# Fitting a minibinder to a DUF3572 domain

An arginine, long and positively charged, stood at one edge of a leucine-rich patch on the target, a DUF3572 domain-containing protein from Devosia sp. A 94-residue minibinder lay across this largely helical site. Every structure and outcome described here was computed, and no binding was measured.

Target sequence: MQEKPFSSPDNAHQLHQGKILSEAGLGFLLNDPEELLRFMDISGYNPDSLRQALTSPELELAILSYFANNEPALLAMCANSGIKPSRFMSFVQNQGAGI

Starting binder: NEEEEEEDDEEEEREINSILKFMFDVLLDIIEVRKKEDGEPNEELEERLESYRKIIKTLIEKLSKKTNPRYKRYLKILKRLYPEIEELLERFRQ

Backbone model:
């Protein structure tokens, strides 16, 4: 445990934000089969492993990383979800995820 | 009433997770069926697609009554999945 719950007012907020952003990304993939197939190719998931990974922290990070490294998909997902792309990228860069 | 709102939030989260898992099941089956363009129709697959159609129709009706904006995202996805299921079922009935 690197941090106490008391030490950072943003710690719980950052964990919650990660789930919100990854859920928006997941919803976009549900709505775009070509993008979902591309995500699976890049991430190495197949249909069975993807079903087993739903709700896992590993899939959350994989989704965030995918959009952080694929700007056209990121812009489309953010427009669909009402998220600013700069807010998404700031979150991912602060977490050290997705390079 | 605040305690009821907290219980409702937990119930909504469980419902949303269940719907999310279901939508992935549907989408992954659609993708698999479409990869096999000359794919052999089979009775098990057709029954599964028909079951998906009925469940999606019920969920669309149920979620259309919800006011929480999270349900709007899932309602939109379900409305897109429904005609895809019907298209695949039509192929089996020819």
């Amino acid at each position: 445990m690197q941090e106490k719950p008391f030490s950072s007012p943003d710690n719980a907020h950052q964990l919650h934000q990660g789930k919100i952003l990854s859920e928006a990304g997941l919803g976009f993939l549900l709505n775009d089969p070509e993008e979902l197939l591309r995500f699976m190719d890049i991430s190495g998931y197949n249909p069975d492993s993807l079903r087993q990974a739903l709700t896992s922290p590993e899939l959350e990070l994989a989704i965030l990383s995918y959009f952080a490294n694929n700007e056209p998909a990121l812009l489309a997902m953010c427009a669909n979800s009402g998220i600013k792309p700069s807010r998404f990228m700031s979150f991912v860069q602060n977490q050290g995820a997705g390079i | 009433n605040e305690e009821e709102e907290e219980e409702d939030d937990e119930e909504e989260e469980r419902e949303i997770n269940s719907i999310l898992k279901f939508m992935f099941d549907v989408l992954l089956d659609i993708i698999e069926v479409r990869k096999k363009e000359d794919g052999e129709p089979n009775e098990e697959l057709e029954e599964r697609l028909e079951s998906y159609r009925k469940i999606i129709k019920t969920l669309i009706e149920k979620l259309s009554k919800k006011t929480n904006p999270r349900y709007k995202r899932y309602l939109k996805i379900l409305k897109r999945l429904y005609p895809e299921i019907e298209e695949l079922l039509e192929r089996f009935r020819q």

Binder helix 1 laid Leu20, Met23, Phe24, Leu27, Leu28 and Ile31 against the patch, while its Asp25 formed a salt bridge with that arginine, target Arg51. On helix 3, Arg70 paired with target Glu23, Ile77 rested on target Gly27 and Leu30, and Arg80 hydrogen-bonded to target Asn31.

Each mutant was made from the best design so far, the incumbent, and compared with it. All mutations were in the binder.

## The leucine patch and its rim

The mutant p.Leu20Met/p.Asp25Ala was expected to bind about as well as the starting design, which remained the incumbent. Methionine, flexible and hydrophobic, took over the packing on target Leu26. Alanine gave up the salt bridge and only grazed target Arg51. The bridge therefore seemed dispensable in this setting, although the paired mutation could have masked a cost.

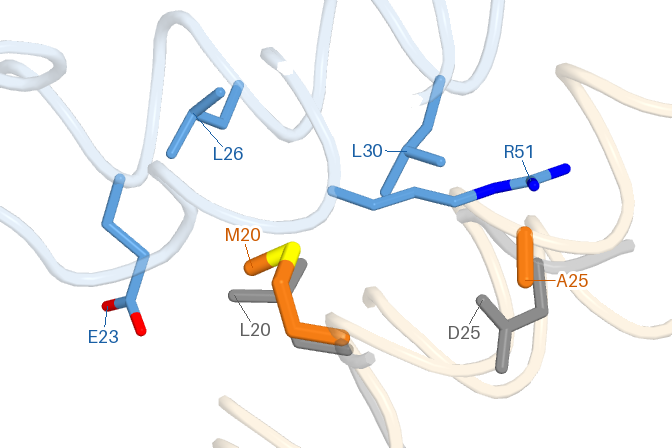
The p.Leu20Met/p.Asp25Ala mutations beside target Glu23, Leu26, Leu30 and Arg51, with old side chains gray, new ones orange and target residues blue. The close-ups each come from a single predicted structure, whose polar contacts are dashed; the text counts only contacts that most of the models share.

Predicted binding was also essentially unchanged by p.Tyr74Ala, which was not kept. The helix 3 tyrosine had only brushed target Glu23, and alanine made no lasting contact, while neighboring binder Arg73 gained a salt bridge to that glutamate. The ring apparently contributed little to the interface.

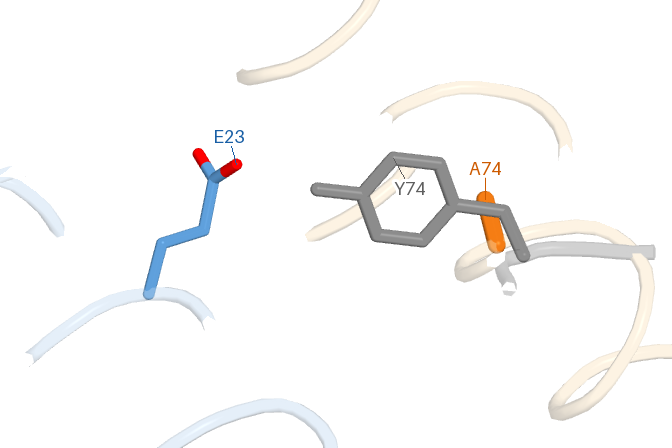
The p.Tyr74Ala mutation near target Glu23.

With p.Lys21Gln/p.Leu27Thr, expected binding again stayed level, and the incumbent stood. Lys21 had scarcely reached target Leu54, whereas glutamine packed against it and hydrogen-bonded to the backbone of target Arg51. Meanwhile the small, polar threonine lost most of the packing that Leu27 had made on target Leu30, Pro33 and Leu36. A gain and a loss may have cancelled.

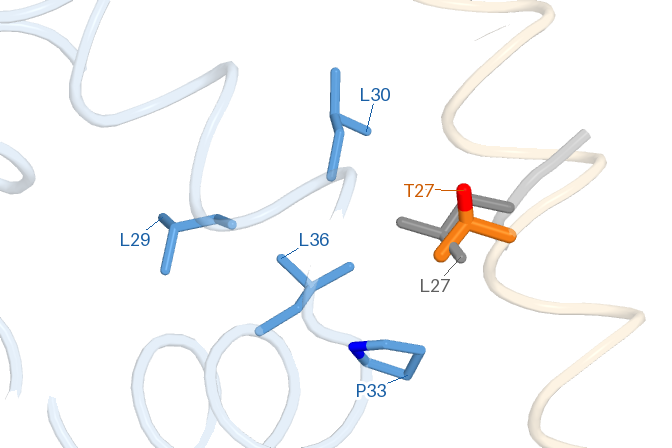
The p.Leu27Thr mutation facing target Leu29, Leu30, Pro33 and Leu36.

The mutant p.Met23Val was expected to be a stronger binder and became the incumbent. Valine packed on target Leu30 just as methionine had, but its neighbors shifted. Binder Leu20 gained target Leu54, and binder Phe24 left target Leu26 and packed on Arg51. The shorter, less flexible side chain may have let helix 1 settle more comfortably on the patch.

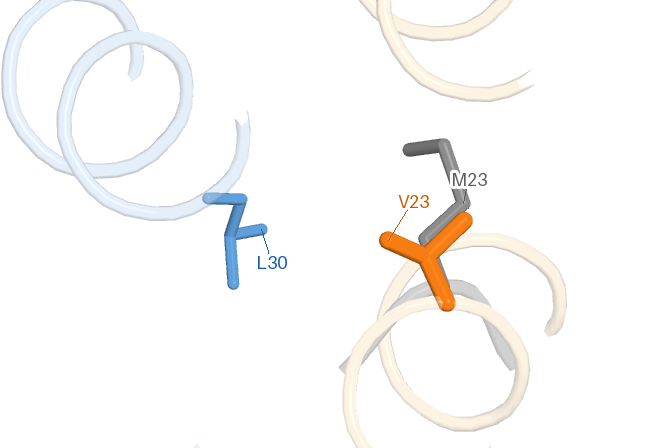
The p.Met23Val mutation against target Leu30.

## Around target Gly27 and Arg51

A much weaker binder was expected from p.Arg73His, and it was discarded. On helix 3, the arginine had lain along target Glu23, Ala24 and Gly27, whereas histidine merely skimmed Gly27. Binder Glu13 also lost its salt bridge to target Lys19. Alanine and glycine leave a shallow surface on a helix, which the long stem of arginine could probably cover better than a short ring.

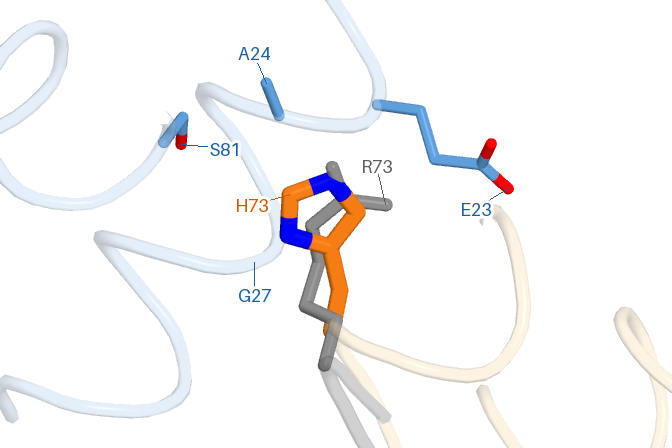
The p.Arg73His mutation with target Glu23, Ala24, Gly27 and Ser81.

The mutant p.Asp25Tyr was likewise expected to be a far weaker binder and was dropped. Aspartate had both packed against target Arg51 and paired with its charge. With tyrosine, the binder could not be placed reliably, so no new contacts could be read. Since alanine had been tolerated here, the bulky ring was a likelier culprit than loss of charge alone.

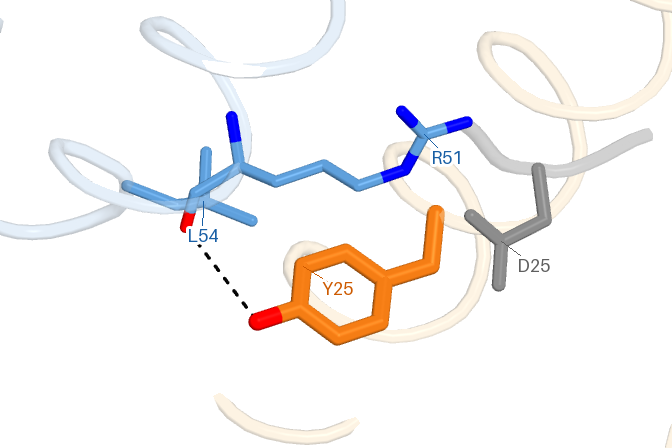
The p.Asp25Tyr mutation beside target Arg51 and Leu54.

Expected binding fell steeply with p.Phe24His/p.Arg70His, leaving the incumbent in place. Phe24 had packed on target Leu50, Arg51 and Leu54, and Arg70 had bridged to target Glu23 while lying near the like-charged Lys19. The mutant had no trustworthy docked arrangement. A polar ring among leucines and the removal of a positive charge were both plausible causes, but could not be separated.

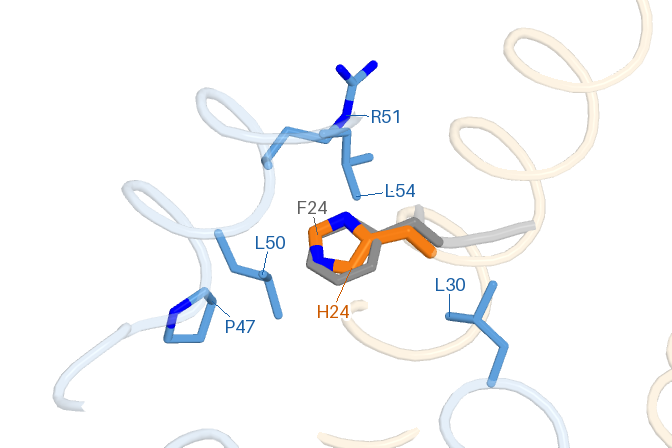
The p.Phe24His mutation, with the mutant overlaid on the earlier design's pose, among target Leu30, Pro47, Leu50, Arg51 and Leu54.

The mutant p.Phe24Leu/p.Tyr74Phe was expected to be a stronger binder, and it took over as incumbent, retaining Val23. Leucine kept the packing on target Leu50, Arg51 and Leu54. Binder Leu28 now also reached target Met40 and Arg51, while binder Asp25 stopped packing on Arg51 but kept its salt bridge. Tyr74 had lightly touched target Leu30, and phenylalanine had no steady partner. A smaller hydrophobic residue at 24 may have improved the fit, though neither mutation was tested alone.

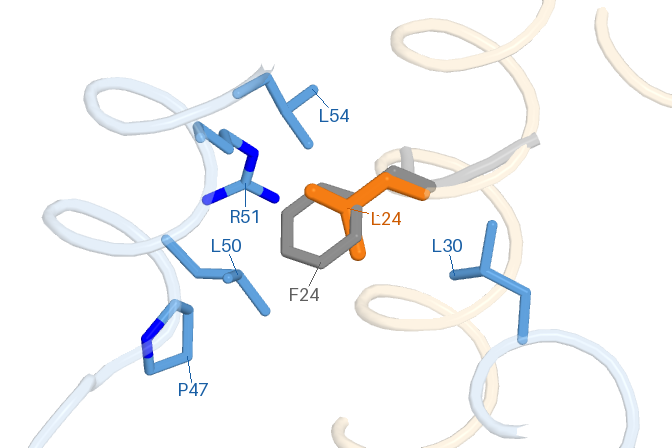
The p.Phe24Leu mutation among target Leu30, Pro47, Leu50, Arg51 and Leu54.

## The target helix from Glu23 to Asn31

A weaker binder was expected from p.Ile77Val, which was set aside. Isoleucine had packed on target Gly27 and Asn31. Valine made a backbone hydrogen bond to Asn31 but lost that packing. Binder Arg73 also left target Ala24, and binder Lys76 lost its hydrogen bond to target Asn80. Because glycine offers no side chain, the binder probably had to fill the space, and valine fell one carbon short.

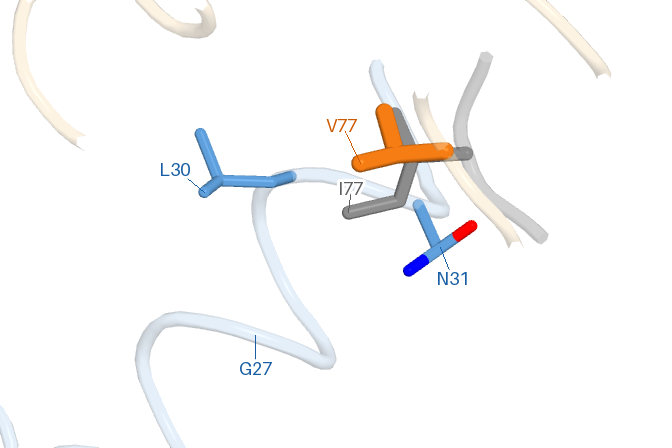
The p.Ile77Val mutation opposite target Gly27, Leu30 and Asn31.

On the new incumbent, p.Arg73His was again expected to be a much weaker binder and was rejected. Packing on target Ala24 and Gly27 dwindled to a faint touch on Gly27, and binder Leu20 lost target Leu54. The penalty thus held in both backgrounds.

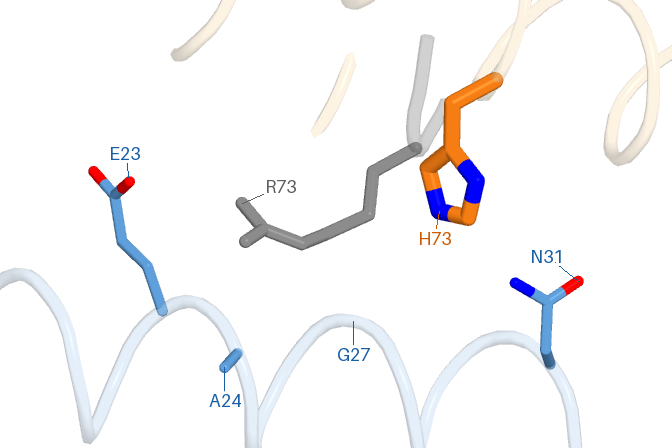
The p.Arg73His mutation facing target Glu23, Ala24, Gly27 and Asn31.

The combination p.Ile31Leu/p.Arg73His was also expected to bind far more weakly and went no further. At position 31, leucine kept isoleucine's contact with target Leu37 but not with Pro33. Histidine left target Ala24 and Gly27 and only brushed target Asn80 and Ser81. Since histidine alone had been so costly, little could be concluded about Leu31.

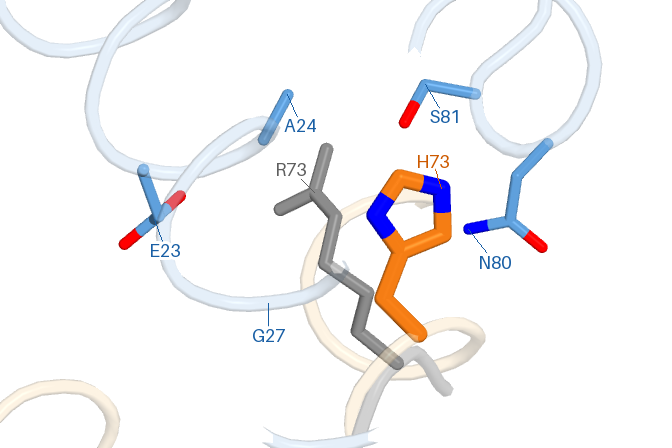
The p.Arg73His mutation with target Glu23, Ala24, Gly27, Asn80 and Ser81.

The mutant p.Glu2Asp/p.Ile77Val was expected to be a weaker binder than the incumbent, which stayed. Neither acidic residue at position 2 engaged the target steadily. Valine traded packing on target Gly27 and Asn31 for slight contact with Leu30 and Asn31, and binder Leu27 lost target Pro33. The result agreed with that of valine alone.

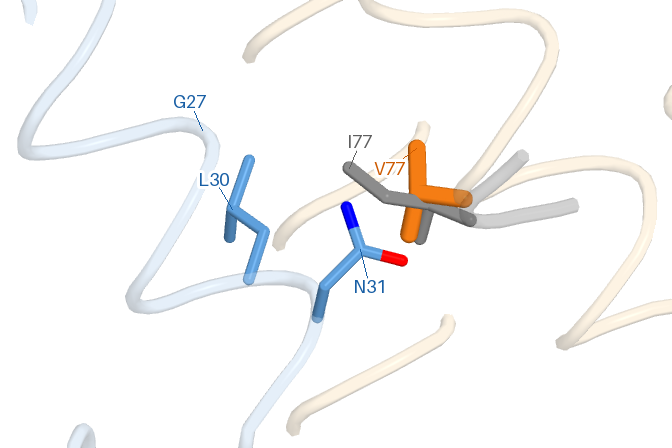
The p.Ile77Val mutation near target Gly27, Leu30 and Asn31.

Weaker binding was expected for p.Leu20Phe/p.Asp29Pro, so it was not adopted. Leu20 had spanned target Leu26 and Leu54, whereas phenylalanine packed on target Glu23, Leu26 and Leu30. Proline removed the marginal contact between Asp29 and target Arg51. Binder Leu27 and Leu28 also lost target Pro33 and Arg51, respectively. Proline lacks the backbone hydrogen-bond donor that a helix needs and may have distorted helix 1, but the larger ring could also have displaced it.

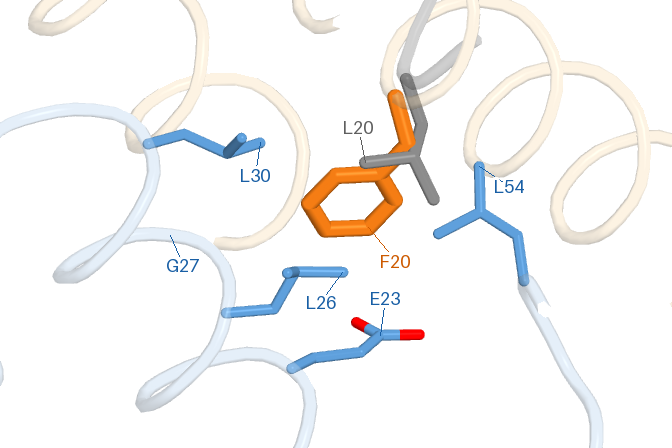
The p.Leu20Phe mutation among target Glu23, Leu26, Gly27, Leu30 and Leu54.

The mutant p.Ile77Tyr was expected to be a far weaker binder and was abandoned. Tyrosine still packed on target Gly27 and Asn31, although binder Arg73 lost target Ala24 and binder Arg70 moved away from target Lys19. These contacts hardly explained so large a drop. Taken with valine, the result suggested a space suited to isoleucine, where a big ring might prop the helices apart.

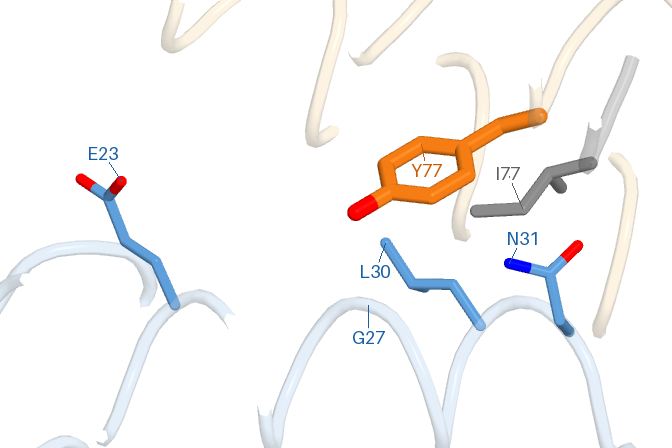
The p.Ile77Tyr mutation opposite target Glu23, Gly27, Leu30 and Asn31.

## The charged edges

A much weaker binder was expected from p.Glu13Asp/p.Arg70Ala, and neither mutation was retained. Binder Glu13 had bridged to target Lys19 and binder Arg70 to target Glu23, each also lying near the target residue of like charge. Neither replacement held a steady contact, and binder Leu28 and Arg73 lost target Arg51 and Ala24, respectively. The two bridges may have anchored this end of the interface, though their individual shares were unresolved.

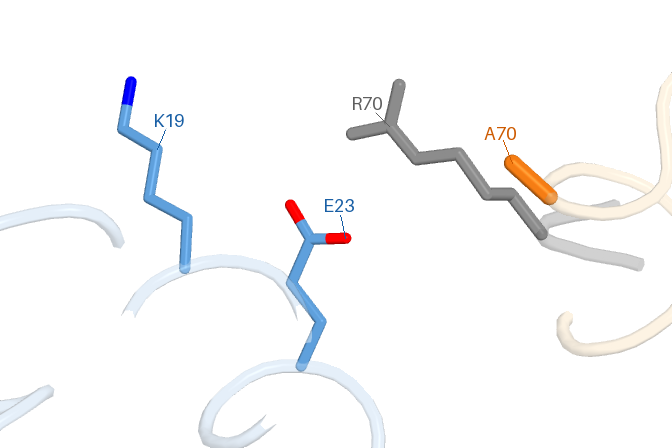
The p.Arg70Ala mutation near target Lys19 and Glu23.

At the other edge, p.Asp25Gln was expected to be a weaker binder and did not replace the incumbent. The neutral amide exchanged the salt bridge with target Arg51 for a glancing contact. Lost charge could not easily be the whole explanation, given the earlier tolerance of alanine. Glutamine's extra length may have mattered, or the bridge may have counted for more in this background.

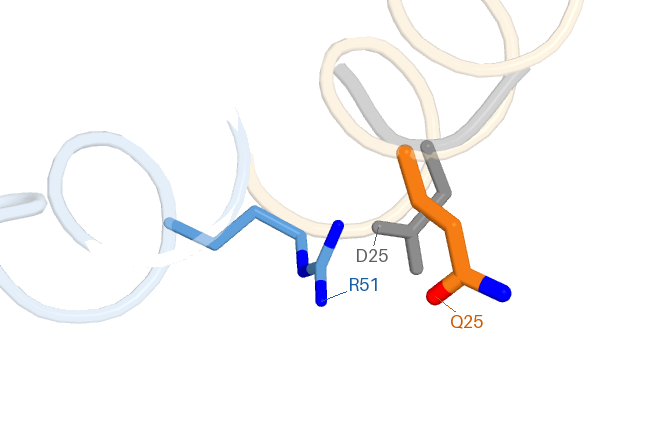
The p.Asp25Gln mutation beside target Arg51.

The charge reversal p.Arg70Glu was expected to give a far weaker binder and was discarded. The salt bridge with target Glu23 became a close approach of negative charges, and no bridge to target Lys19 formed in compensation. Position 70 evidently answered more to the glutamate than to the lysine.

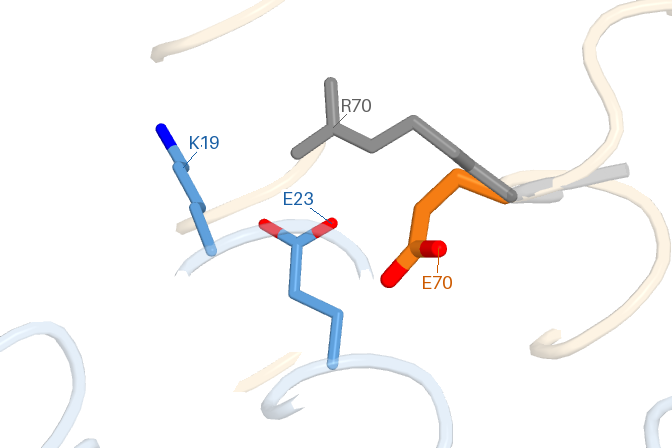
The p.Arg70Glu mutation facing target Lys19 and Glu23.

Expected binding also dropped sharply for p.Arg73Phe/p.Arg80Asn, and the incumbent held. Phenylalanine kept the packing on target Gly27 but lost Ala24. At binder position 80, asparagine still hydrogen-bonded to target Asn31, whose backbone the arginine had engaged. The loss fitted the poor showing of a ring at 73, but the second mutation may have contributed.

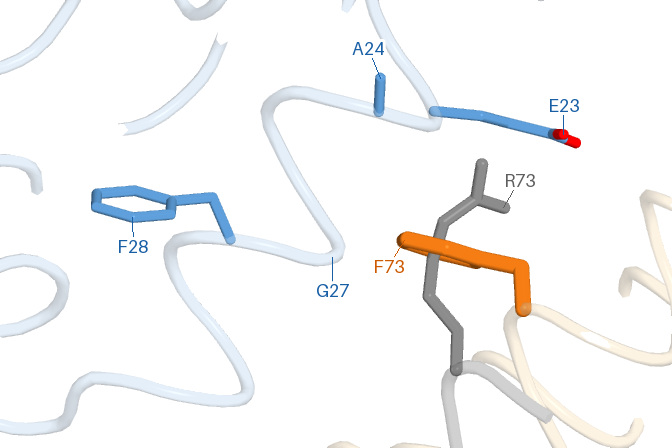
The p.Arg73Phe mutation with target Glu23, Ala24, Gly27 and Phe28.

The mutant p.Arg70Lys was expected to be a weaker binder and was not kept. Lysine preserved the salt bridge to target Glu23 and even avoided the like charge of target Lys19, so the contacts did not account for the decline. Arginine's greater reach and broad guanidinium group, which can donate several hydrogen bonds, may have made the better bridge.

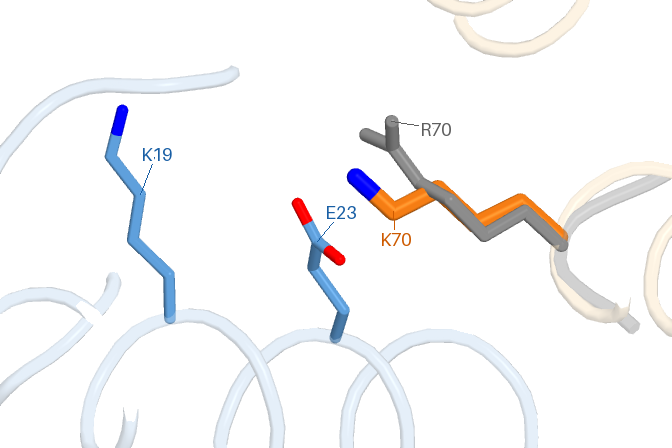
The p.Arg70Lys mutation near target Lys19 and Glu23.

## The whole interface

The best design carried p.Met23Val/p.Phe24Leu/p.Tyr74Phe. It was expected to be a much stronger binder than the starting design, and its interface was modelled with confidence.

Final binder: NEEEEEEDDEEEEREINSILKFVLDVLLDIIEVRKKEDGEPNEELEERLESYRKIIKTLIEKLSKKTNPRYKRFLKILKRLYPEIEELLERFRQ

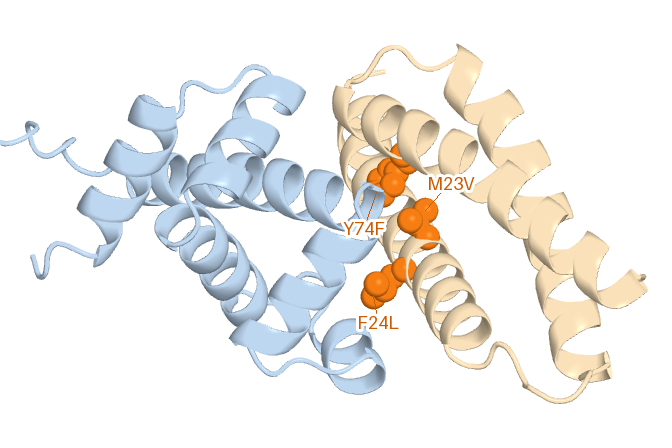
The final complex, with the target pale blue, the binder pale orange and side chains that differ from the start shown as orange spheres.

On helix 1, the predictions favored modestly sized aliphatic side chains: Val23 on target Leu30 and, as part of a double mutation, Leu24 on target Leu50, Arg51 and Leu54. Binder Leu20, Leu27, Leu28 and Ile31 completed the hydrophobic face, although methionine at 20 and threonine at 27 were tolerated in double mutants. Opposite target Arg51, aspartate at 25 was preferred to glutamine or tyrosine, with alanine tolerated in an earlier double mutant.

On helix 3, the predictions favored arginine at 70 to pair with target Glu23, arginine at 73 to lie over target Ala24 and Gly27, and isoleucine at 77 to fit against target Gly27 and Asn31. Binder Glu13, Lys76 and Arg80 added polar links to target Lys19, Asn80 and Asn31, respectively, though their separate value was untested.

The predictions argued against rings at 25, 73 and 77, a shorter side chain at 77 and, less firmly, histidine at 24 or proline within helix 1. At 70 they disfavored even lysine, and a negative charge much more so.